# Changing an antibody Fv against ribonuclease P protein component 2

The target was ribonuclease P protein component 2 from Candidatus Altarchaeota.

Target sequence: MPKPLLPTLREKNRYIAFEVISDSQFERNELVRGVWAGVLGFLGEQGAGRTSLWAMDWDGSKSTGILRVNRKSVEEVRAAMALIRSVNNKNTVFRVLGVSGTLKSLREKFLNI

Starting Fv, with heavy (HC) and light (LC) chains each numbered sequentially: VH: QVQLQESGPGLVKPSETLSLTCTVSGFSISNYDWHWVRQAPGKGLEWLGVIILLVIRPYNTPFTSRLTISVDTSKNQFSLKLSSVTAADTAVYYCARGYVDYFDHWGQGTLVTVSS VL: EIVLTQSPDFQSVTPKEKVTITCRASQSVSKYLHWYQQKPDQSPKLLIKHASTLHSGIPSRFSGSGSGTDFTLTINSLEAEDAATYYCQQGEDFPITFGQGTKLEIK

Predicted complex (target, then binder):
Amino acid sequence: MPKPLLPTLREKNRYIAFEVISDSQFERNELVRGVWAGVLGFLGEQGAGRTSLWAMDWDGSKSTGILRVNRKSVEEVRAAMALIRSVNNKNTVFRVLGVSGTLKSLREKFLNI
Amino acid sequence: QVQLQESGPGLVKPSETLSLTCTVSGFSISNYDWHWVRQAPGKGLEWLGVIILLVIRPYNTPFTSRLTISVDTSKNQFSLKLSSVTAADTAVYYCARGYVDYFDHWGQGTLVTVSS
Amino acid sequence: EIVLTQSPDFQSVTPKEKVTITCRASQSVSKYLHWYQQKPDQSPKLLIKHASTLHSGIPSRFSGSGSGTDFTLTINSLEAEDAATYYCQQGEDFPITFGQGTKLEIK
């Protein structure tokens, strides 16, 4: 039985800015399901459950988005994303643009917002 | 035609475990996401948690220590267990099908009363 | 967590009038704001997804608008069957949260 994340004052999220490289257009929900599947395939059930992964944003005009993960899972999620080659049977590559502890810093440094 | 139906005991004693099952027909639970949401009498909706890809189980923060969502693919069912219940857990419990961030089908709901 | 505040809490309205319900988020939810209708003794029903996309099978008198923190559900010509409680729900971040509800009654 996977253990859910317990609330603590010390638990911190990290935010991953990413770009999608594909000849196809996507909506956020398609991409986040692709990332979930990739993370499950790379980390297994318990590893995937630890990530607290959620998709925050998606800008289809720039093909960029934001994922939230817990701090301890950042590198595992980045590795899983680097291994993804398709979403909905369409060729797709994820490129991580940067990682930050806050949405404000992430947007300023990596998304030019 | 996708249909969801909650089942389980309508009365649970304080400190015991609330256990509900959602039976899904017309659609495989191997696809989409499967949620539990509750509504205390006269109150609004409260999201409890989800099972994603049959294995990933994000739970709402107040429930992380008490809640378990599980799946039985052979019966096309997913289940809720909420341990150590109190009167504050009295509510109508809904199962729902989700597509990442919204719910497009809901069960009929089942009232669970926590009472001595 | 993201708090959604609806306005008004309650509204009594005349058939065929235009009704507007608002939902304000405590932080940006981008377009990931959804609307549900719950009739008495029934489960919720999805009306609008992603702020403005009408869900399949929902009458065109329902529409939604907004982005970021301020959202509106509009019923352009209210029918008697629209008496219900309406909820907004955000899907930008976990935990998933709902507004407190807006009850509409028909005069």

Binding was never measured, and every structure and effect described here came from a model that predicts structures.

## HC Ile56→Leu and HC Pro58→Arg

The mutant carrying HC Ile56→Leu and HC Pro58→Arg was predicted to bind better than the starting Fv. In CDR-H2, HC Pro58 had made no steady contact, whereas arginine reached target Ser52 and hydrogen-bonded to its backbone, despite the like charge of target Arg68 nearby. HC Leu56 kept the isoleucine's contact with target Ala48 but not with Trp36, and LC Gly91 lost a backbone hydrogen bond to target Arg28.

The arginine's reach may have helped, but the two changes were not tested apart. This mutant became the template, the design on which further changes were made.

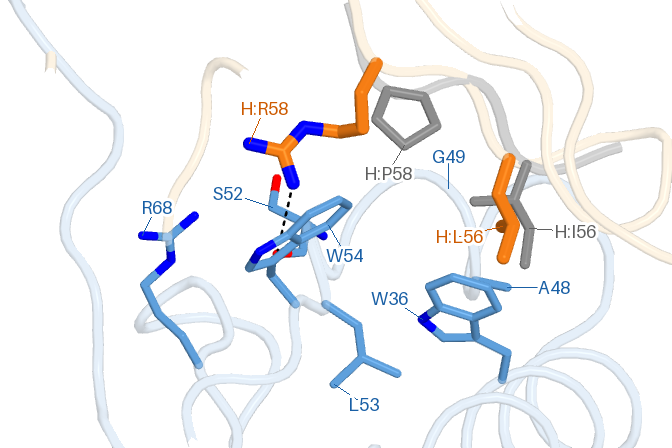
HC Ile56→Leu and HC Pro58→Arg, with old side chains in gray, new ones in orange, and target residues including Trp36, Ala48, Ser52 and Arg68 in blue. The close-ups each come from a single predicted structure, whose polar contacts are dashed; only those that persist from model to model count as bonds in the text.

## HC Asn31→Tyr, HC Val55→Glu and LC Phe94→Glu

These three changes were predicted to destabilize the complex and were dropped. HC Val55 had rested against target Leu40 and Glu45. Glutamate lost the leucine contact and put one negative charge beside another, which may have outweighed new salt bridges from LC Glu94 to target Arg68 and from HC Arg57 to target Glu45. HC position 31 only grazed target Arg33 with either side chain.

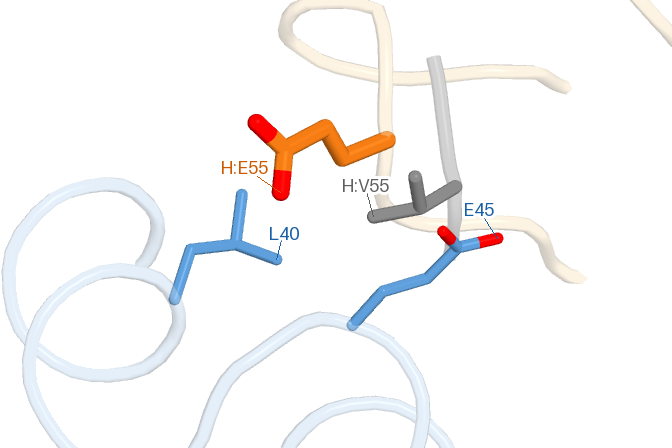
HC Val55→Glu beside target Leu40 and Glu45.

## HC Ile52→Val

With HC Ile52→Val, the Fv was expected to be a weaker binder, so the template stood. Both side chains lay against target Trp36, and LC Ser30 even gained a hydrogen bond to target Asp57. The contacts did not explain the loss, though valine, one carbon smaller, may have covered the indole ring less well.

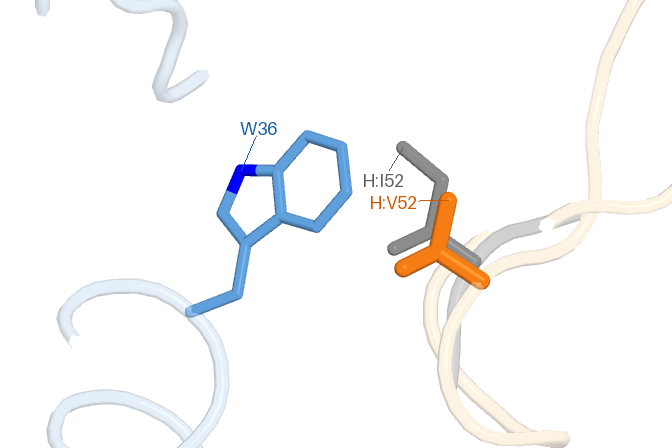
HC Ile52→Val next to target Trp36.

## HC Val55→Leu, HC Leu56→Phe and HC Asp101→Glu

This mutant was predicted to bind far worse and could not be placed reliably on the target. In the template, HC Val55 and HC Leu56 covered target Leu40, Glu45 and Ala48, while HC Asp101 in CDR-H3 formed a salt bridge with target Arg28 and a hydrogen bond with Asn29. All three replacements were larger, so crowding was plausible, but none could be singled out.

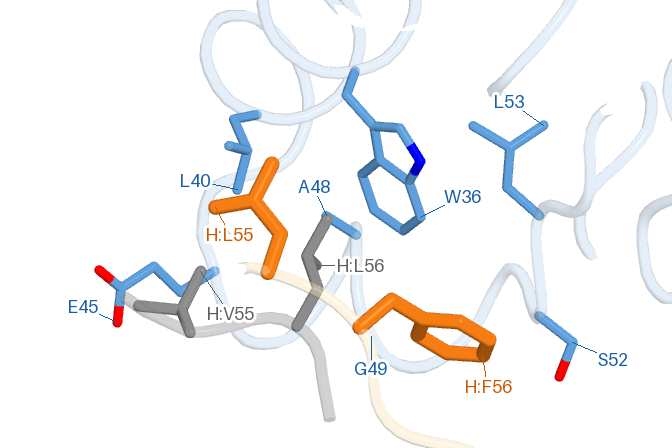
HC Leu56→Phe and HC Val55→Leu among target Trp36, Leu40, Glu45 and Ala48.

## HC Asp33→Asn and LC Ser30→Gly

Together, HC Asp33→Asn and LC Ser30→Gly were predicted to destabilize the complex severely, leaving its geometry uncertain. HC Asp33 in CDR-H1 had paired with target Arg33 and touched Trp36, whereas LC Ser30 hardly reached target Asp57. Asparagine has aspartate's shape without its charge, so removal of the salt bridge was the likelier cause, although it was not isolated.

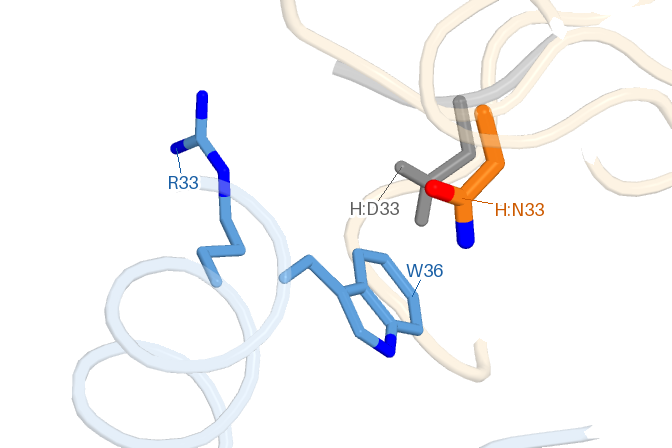
HC Asp33→Asn with target Arg33 and Trp36.

## HC Ile52→Asn, HC Val100→Ile and LC Asp93→Ile

The triple mutant was expected to be a much weaker binder, and no trustworthy arrangement of the complex emerged. HC Ile52 had offered target Trp36 a nonpolar surface, which asparagine would supply poorly. HC Val100 had nestled among Asn29, Val32, Arg33 and Trp36 on a target helix, and LC Asp93 had formed a salt bridge with target Arg68. The cost could not be divided among these sites.

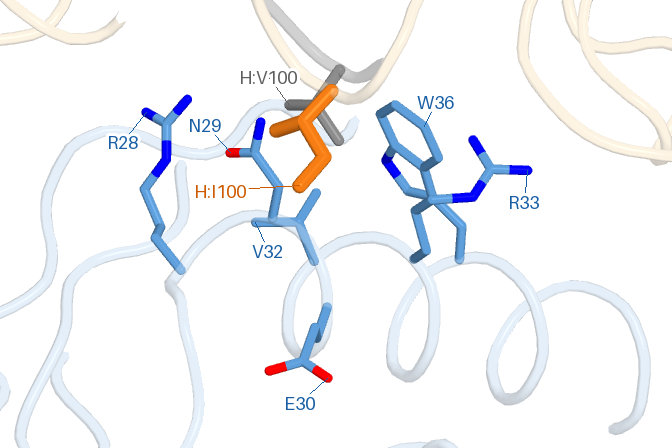
HC Val100→Ile, laid onto the template's pose, with target Asn29, Val32, Arg33 and Trp36.

## HC Ile29→Thr and HC Ile52→Pro

Combining HC Ile29→Thr with HC Ile52→Pro gave an Fv predicted to bind far worse, with a placement too doubtful for its contacts to be read. HC Ile29 had no lasting contact with the target, while HC Ile52 lay on target Trp36. Proline might have both reduced that packing and distorted the CDR-H2 backbone.

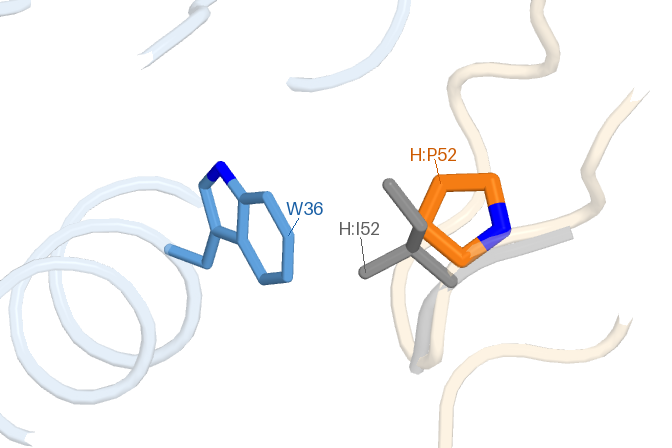
HC Ile52→Pro, superimposed on the template's pose, beside target Trp36.

## HC Val100→Ile

On its own, HC Val100→Ile was predicted to destabilize the complex, and valine was retained. Isoleucine still met target Asn29, Val32 and Arg33 but exchanged Trp36 for Trp54. HC Asp33 also lost target Trp36, HC Leu56 switched from target Ala48 to Trp36, and LC Glu92 left target Met56. So much rearrangement from one added carbon suggested that valine already filled the available space.

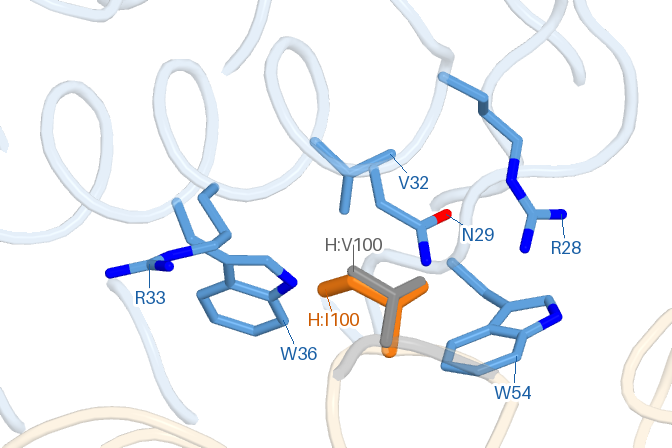
HC Val100→Ile amid target Asn29, Val32, Arg33, Trp36 and Trp54.

## LC Asp93→Ile

The LC Asp93→Ile mutant was predicted to bind about as well as the template, which was kept. This CDR-L3 position gave up its salt bridge with target Arg68 for nonpolar contact with Met56, and LC Ser30 gained a hydrogen bond to target Asp57. Either the salt bridge contributed little or the new contacts made up for it.

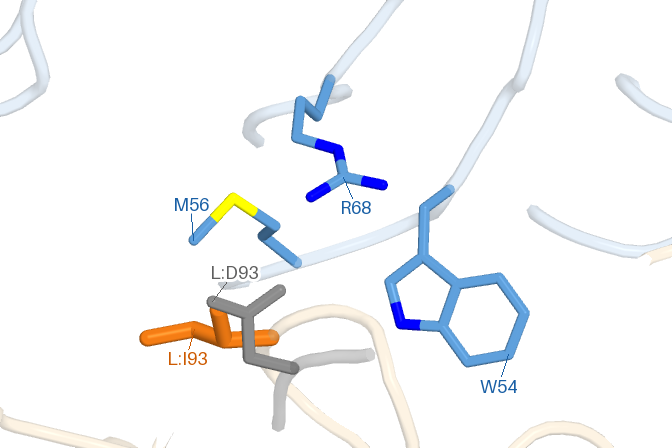
LC Asp93→Ile near target Trp54, Met56 and Arg68.

## HC Asp33→Glu, HC Ile52→Ala and HC Val100→Ile

A far weaker binder was expected from this combination, for which no dependable binding geometry was found. All three original residues had touched target Trp36. Glutamate preserved the charge that paired with target Arg33 but lengthened its tether, alanine removed most of a nonpolar side chain, and the isoleucine had already been unfavorable alone. Together they probably spoiled the fit around the tryptophan.

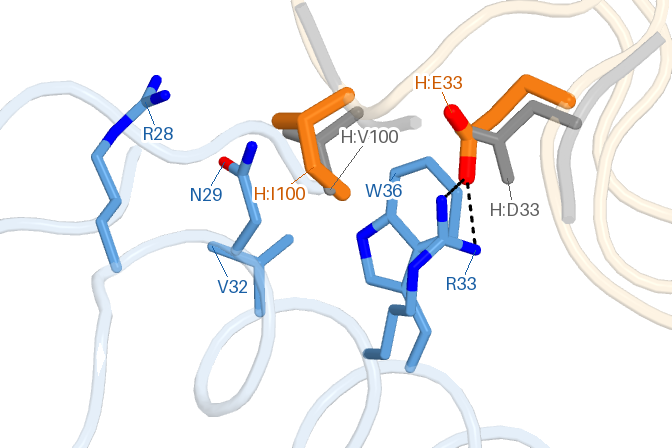
HC Val100→Ile and HC Asp33→Glu with target Asn29, Val32, Arg33 and Trp36.

## HC Leu53→Lys

After HC Leu53→Lys, the Fv was predicted to bind worse, and the change was discarded. Leucine had spanned target Trp36, Ala37 and Leu40, but lysine held only Trp36. HC Arg58 also lost its hydrogen bond to target Ser52. Although HC Leu56 and HC Val100 picked up contacts with target tryptophans, a charged side chain seemed a poor match for this hydrophobic helix face.

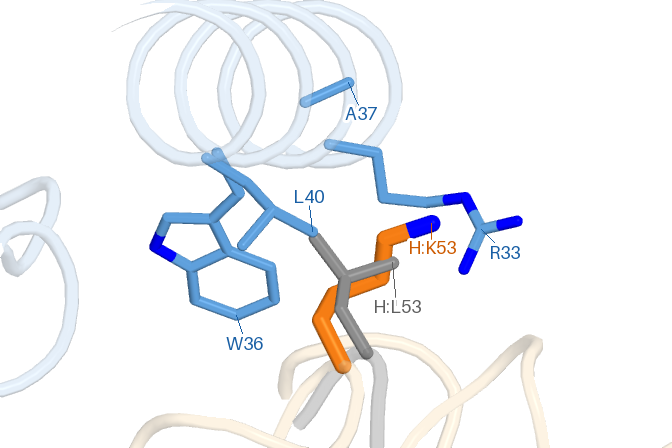
HC Leu53→Lys alongside target Arg33, Trp36, Ala37 and Leu40.

## LC Glu92→Gln

LC Glu92→Gln was predicted to stabilize the complex and was adopted into the template. Glutamate had simply leaned on target Met56. Glutamine hydrogen-bonded to that residue's backbone and used its own backbone to bond with target Trp54. LC Gly91 regained its bond to target Arg28, while HC Leu56 and HC Val100 reached target Trp36 and Trp54, respectively. In exchange, HC Asp33 lost target Trp36 and HC Arg58 its bond to target Ser52.

An amide can donate hydrogen bonds, which a carboxylate cannot. Removing a negative charge near target Asp57 may also have mattered.

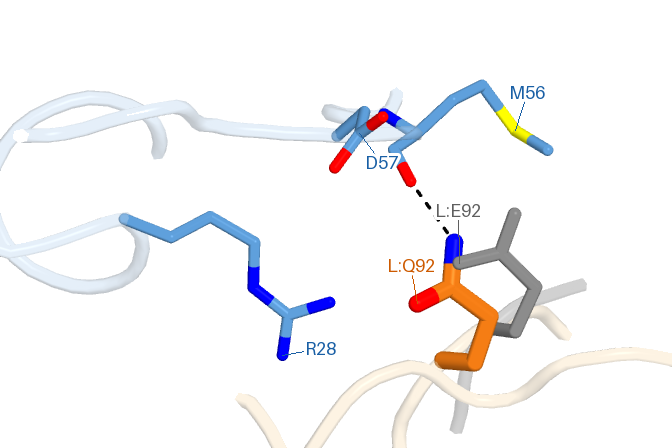
LC Glu92→Gln with target Arg28, Met56 and Asp57.

## HC Val100→Ile, LC Lys31→Asn and LC Asp93→Ile

Against the new template, this mutant was expected to be a much weaker binder. Unlike valine, HC Ile100 touched neither target Trp36 nor Trp54. Two salt bridges also vanished: LC Asn31 made no steady contact where lysine had paired with target Glu27, and LC Ile93 merely brushed target Trp54 and Met56 where aspartate had paired with Arg68. Poorer packing and lost charge pairs probably added up, despite some new heavy-chain contacts.

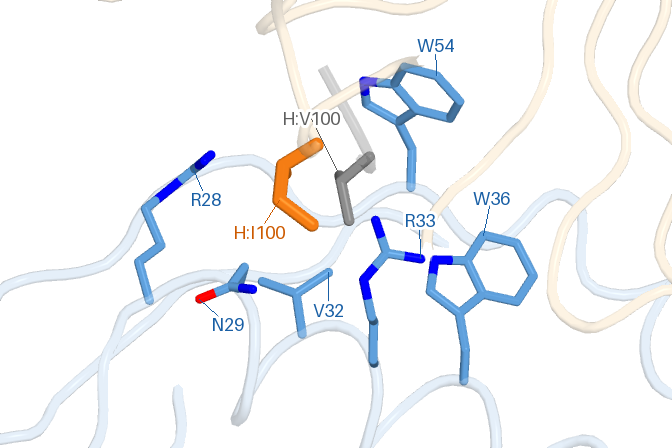
HC Val100→Ile shown with target Val32, Arg33, Trp36 and Trp54.

## HC Leu56→Ile and LC Phe94→Glu

The reversion HC Leu56→Ile, paired with LC Phe94→Glu, was predicted to destabilize the complex, and neither was kept. HC Ile56 retained target Ala48 but lost Trp36. LC Glu94 stayed against target Trp54 and added a salt bridge with Arg68, while HC Val100 lost target Trp54. Phenylalanine may have suited the tryptophan better than a carboxylate did, but either change could have been responsible.

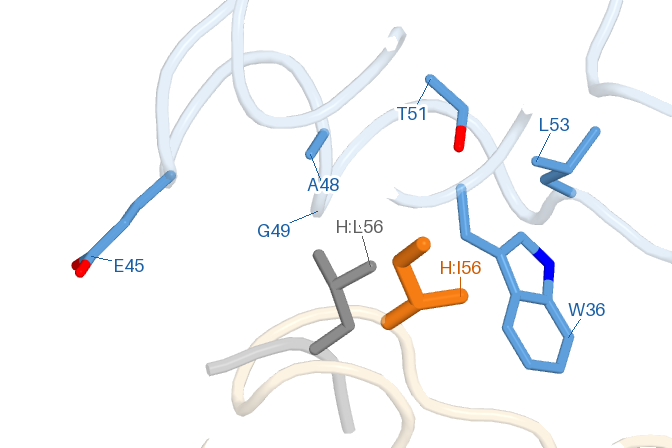
HC Leu56→Ile near target Trp36, Glu45, Ala48 and Leu53.

## HC Ile29→Thr, LC Gln92→Phe and LC Asp93→Ile

This mutant was expected to be a stronger binder, and all three changes entered the template. LC Phe92 replaced glutamine's hydrogen bonds with packing against target Met56 and Asp57. LC Ile93 lost the salt bridge to target Arg68 and only skimmed the surface. HC Thr29 made no steady contact, but its neighbors HC Ser30 and HC Asn31 gained backbone hydrogen bonds to target Arg33. HC Val50 met target Trp54 as HC Val100 left it.

Like glutamine, phenylalanine avoided a negative charge near target Asp57, and threonine may have adjusted CDR-H1 indirectly. The credit belonged to the set as a whole.

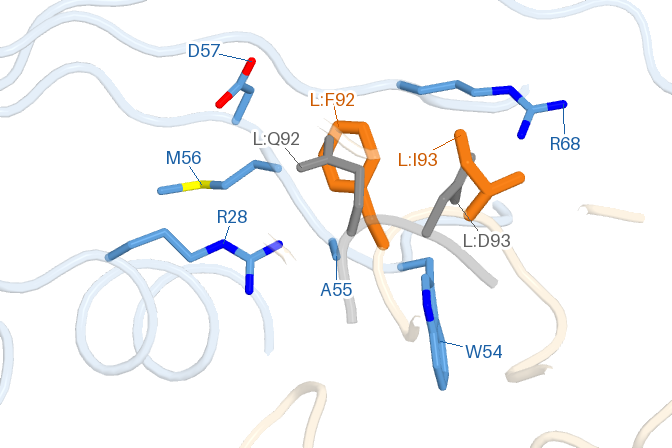
LC Gln92→Phe and LC Asp93→Ile with target Trp54, Met56, Asp57 and Arg68.

## HC Ile52→Phe

HC Ile52→Phe was predicted to destabilize the complex greatly, so isoleucine stayed. The ring still met target Trp36, but its CDR-H2 neighbors suffered: HC Val50 lost target Trp54, HC Leu56 lost target Leu40, and HC Arg58 lost a hydrogen bond to the backbone of target Leu53 and approached the like charge of target Arg68. The extra bulk apparently disturbed the loop more than gains elsewhere could offset.

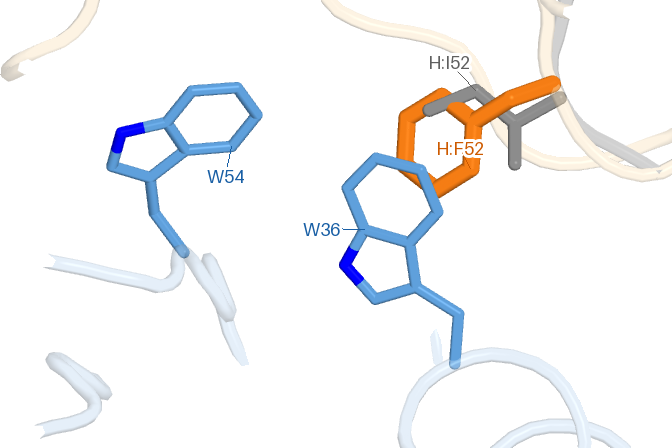
HC Ile52→Phe beside target Trp36 and Trp54.

## HC Ser30→Tyr and HC Val100→Gln

With HC Ser30→Tyr and HC Val100→Gln, the Fv was predicted to bind far worse, and the template was unchanged. The binder shifted on the target. HC Gln100 left valine's site on the helix for target Trp54 and Ala55, bonding to the alanine's backbone. HC Tyr30 made no steady contact, and the backbone bonds from HC positions 30 and 31 to target Arg33 disappeared. A longer, polar residue probably fitted poorly in valine's place, though the tyrosine may have contributed.

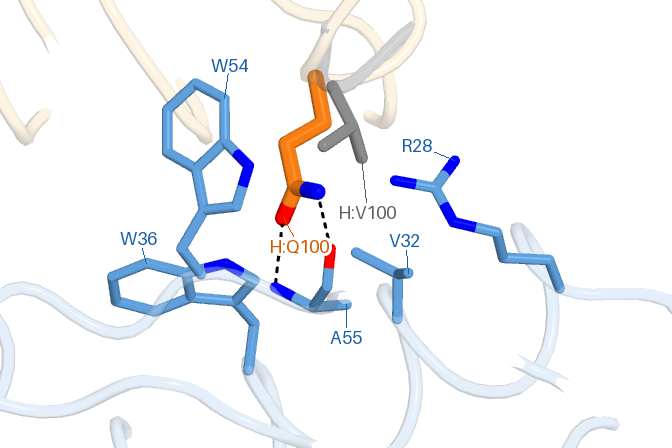
HC Val100→Gln, with the template laid onto the new pose, near target Val32, Trp36, Trp54 and Ala55.

## The final design and what the predictions favored

The best design carried HC Ile29→Thr, HC Ile56→Leu, HC Pro58→Arg, LC Glu92→Phe and LC Asp93→Ile. It was predicted to bind far better than the starting Fv, and its interface was modelled with confidence.

Final Fv: VH: QVQLQESGPGLVKPSETLSLTCTVSGFSTSNYDWHWVRQAPGKGLEWLGVIILLVLRRYNTPFTSRLTISVDTSKNQFSLKLSSVTAADTAVYYCARGYVDYFDHWGQGTLVTVSS VL: EIVLTQSPDFQSVTPKEKVTITCRASQSVSKYLHWYQQKPDQSPKLLIKHASTLHSGIPSRFSGSGSGTDFTLTINSLEAEDAATYYCQQGFIFPITFGQGTKLEIK

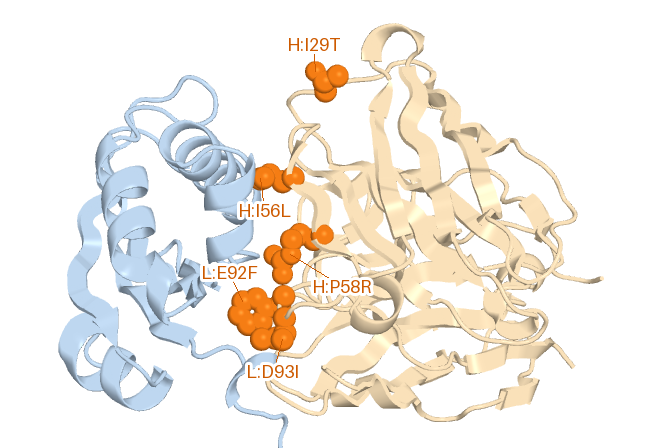
The final complex, with the target in pale blue, the binder in pale orange and side chains that differ from the start as orange spheres.

The predictions favored closely sized aliphatic side chains around target Trp36 and Leu40: HC Ile52, Leu53, Val55, Leu56 and Val100. Beside them, HC Asp33 and HC Asp101 supplied short acidic partners for target Arg33 and Arg28, although neither was changed alone. Target Trp54 was surrounded by HC Trp47, Val50 and Arg58 and by LC Phe94 and Ile96. Near target Met56 and Asp57, the preferred designs had an uncharged residue at LC position 92, while LC position 93 could do without its charge.

The predictions argued against shrinking or enlarging HC Ile52, enlarging HC Val100, or putting lysine at HC position 53. Glutamate at HC position 55 or LC position 94 was also disfavored, on the weaker evidence of combined changes. Preserving the nonpolar fit appeared to matter more than adding salt bridges.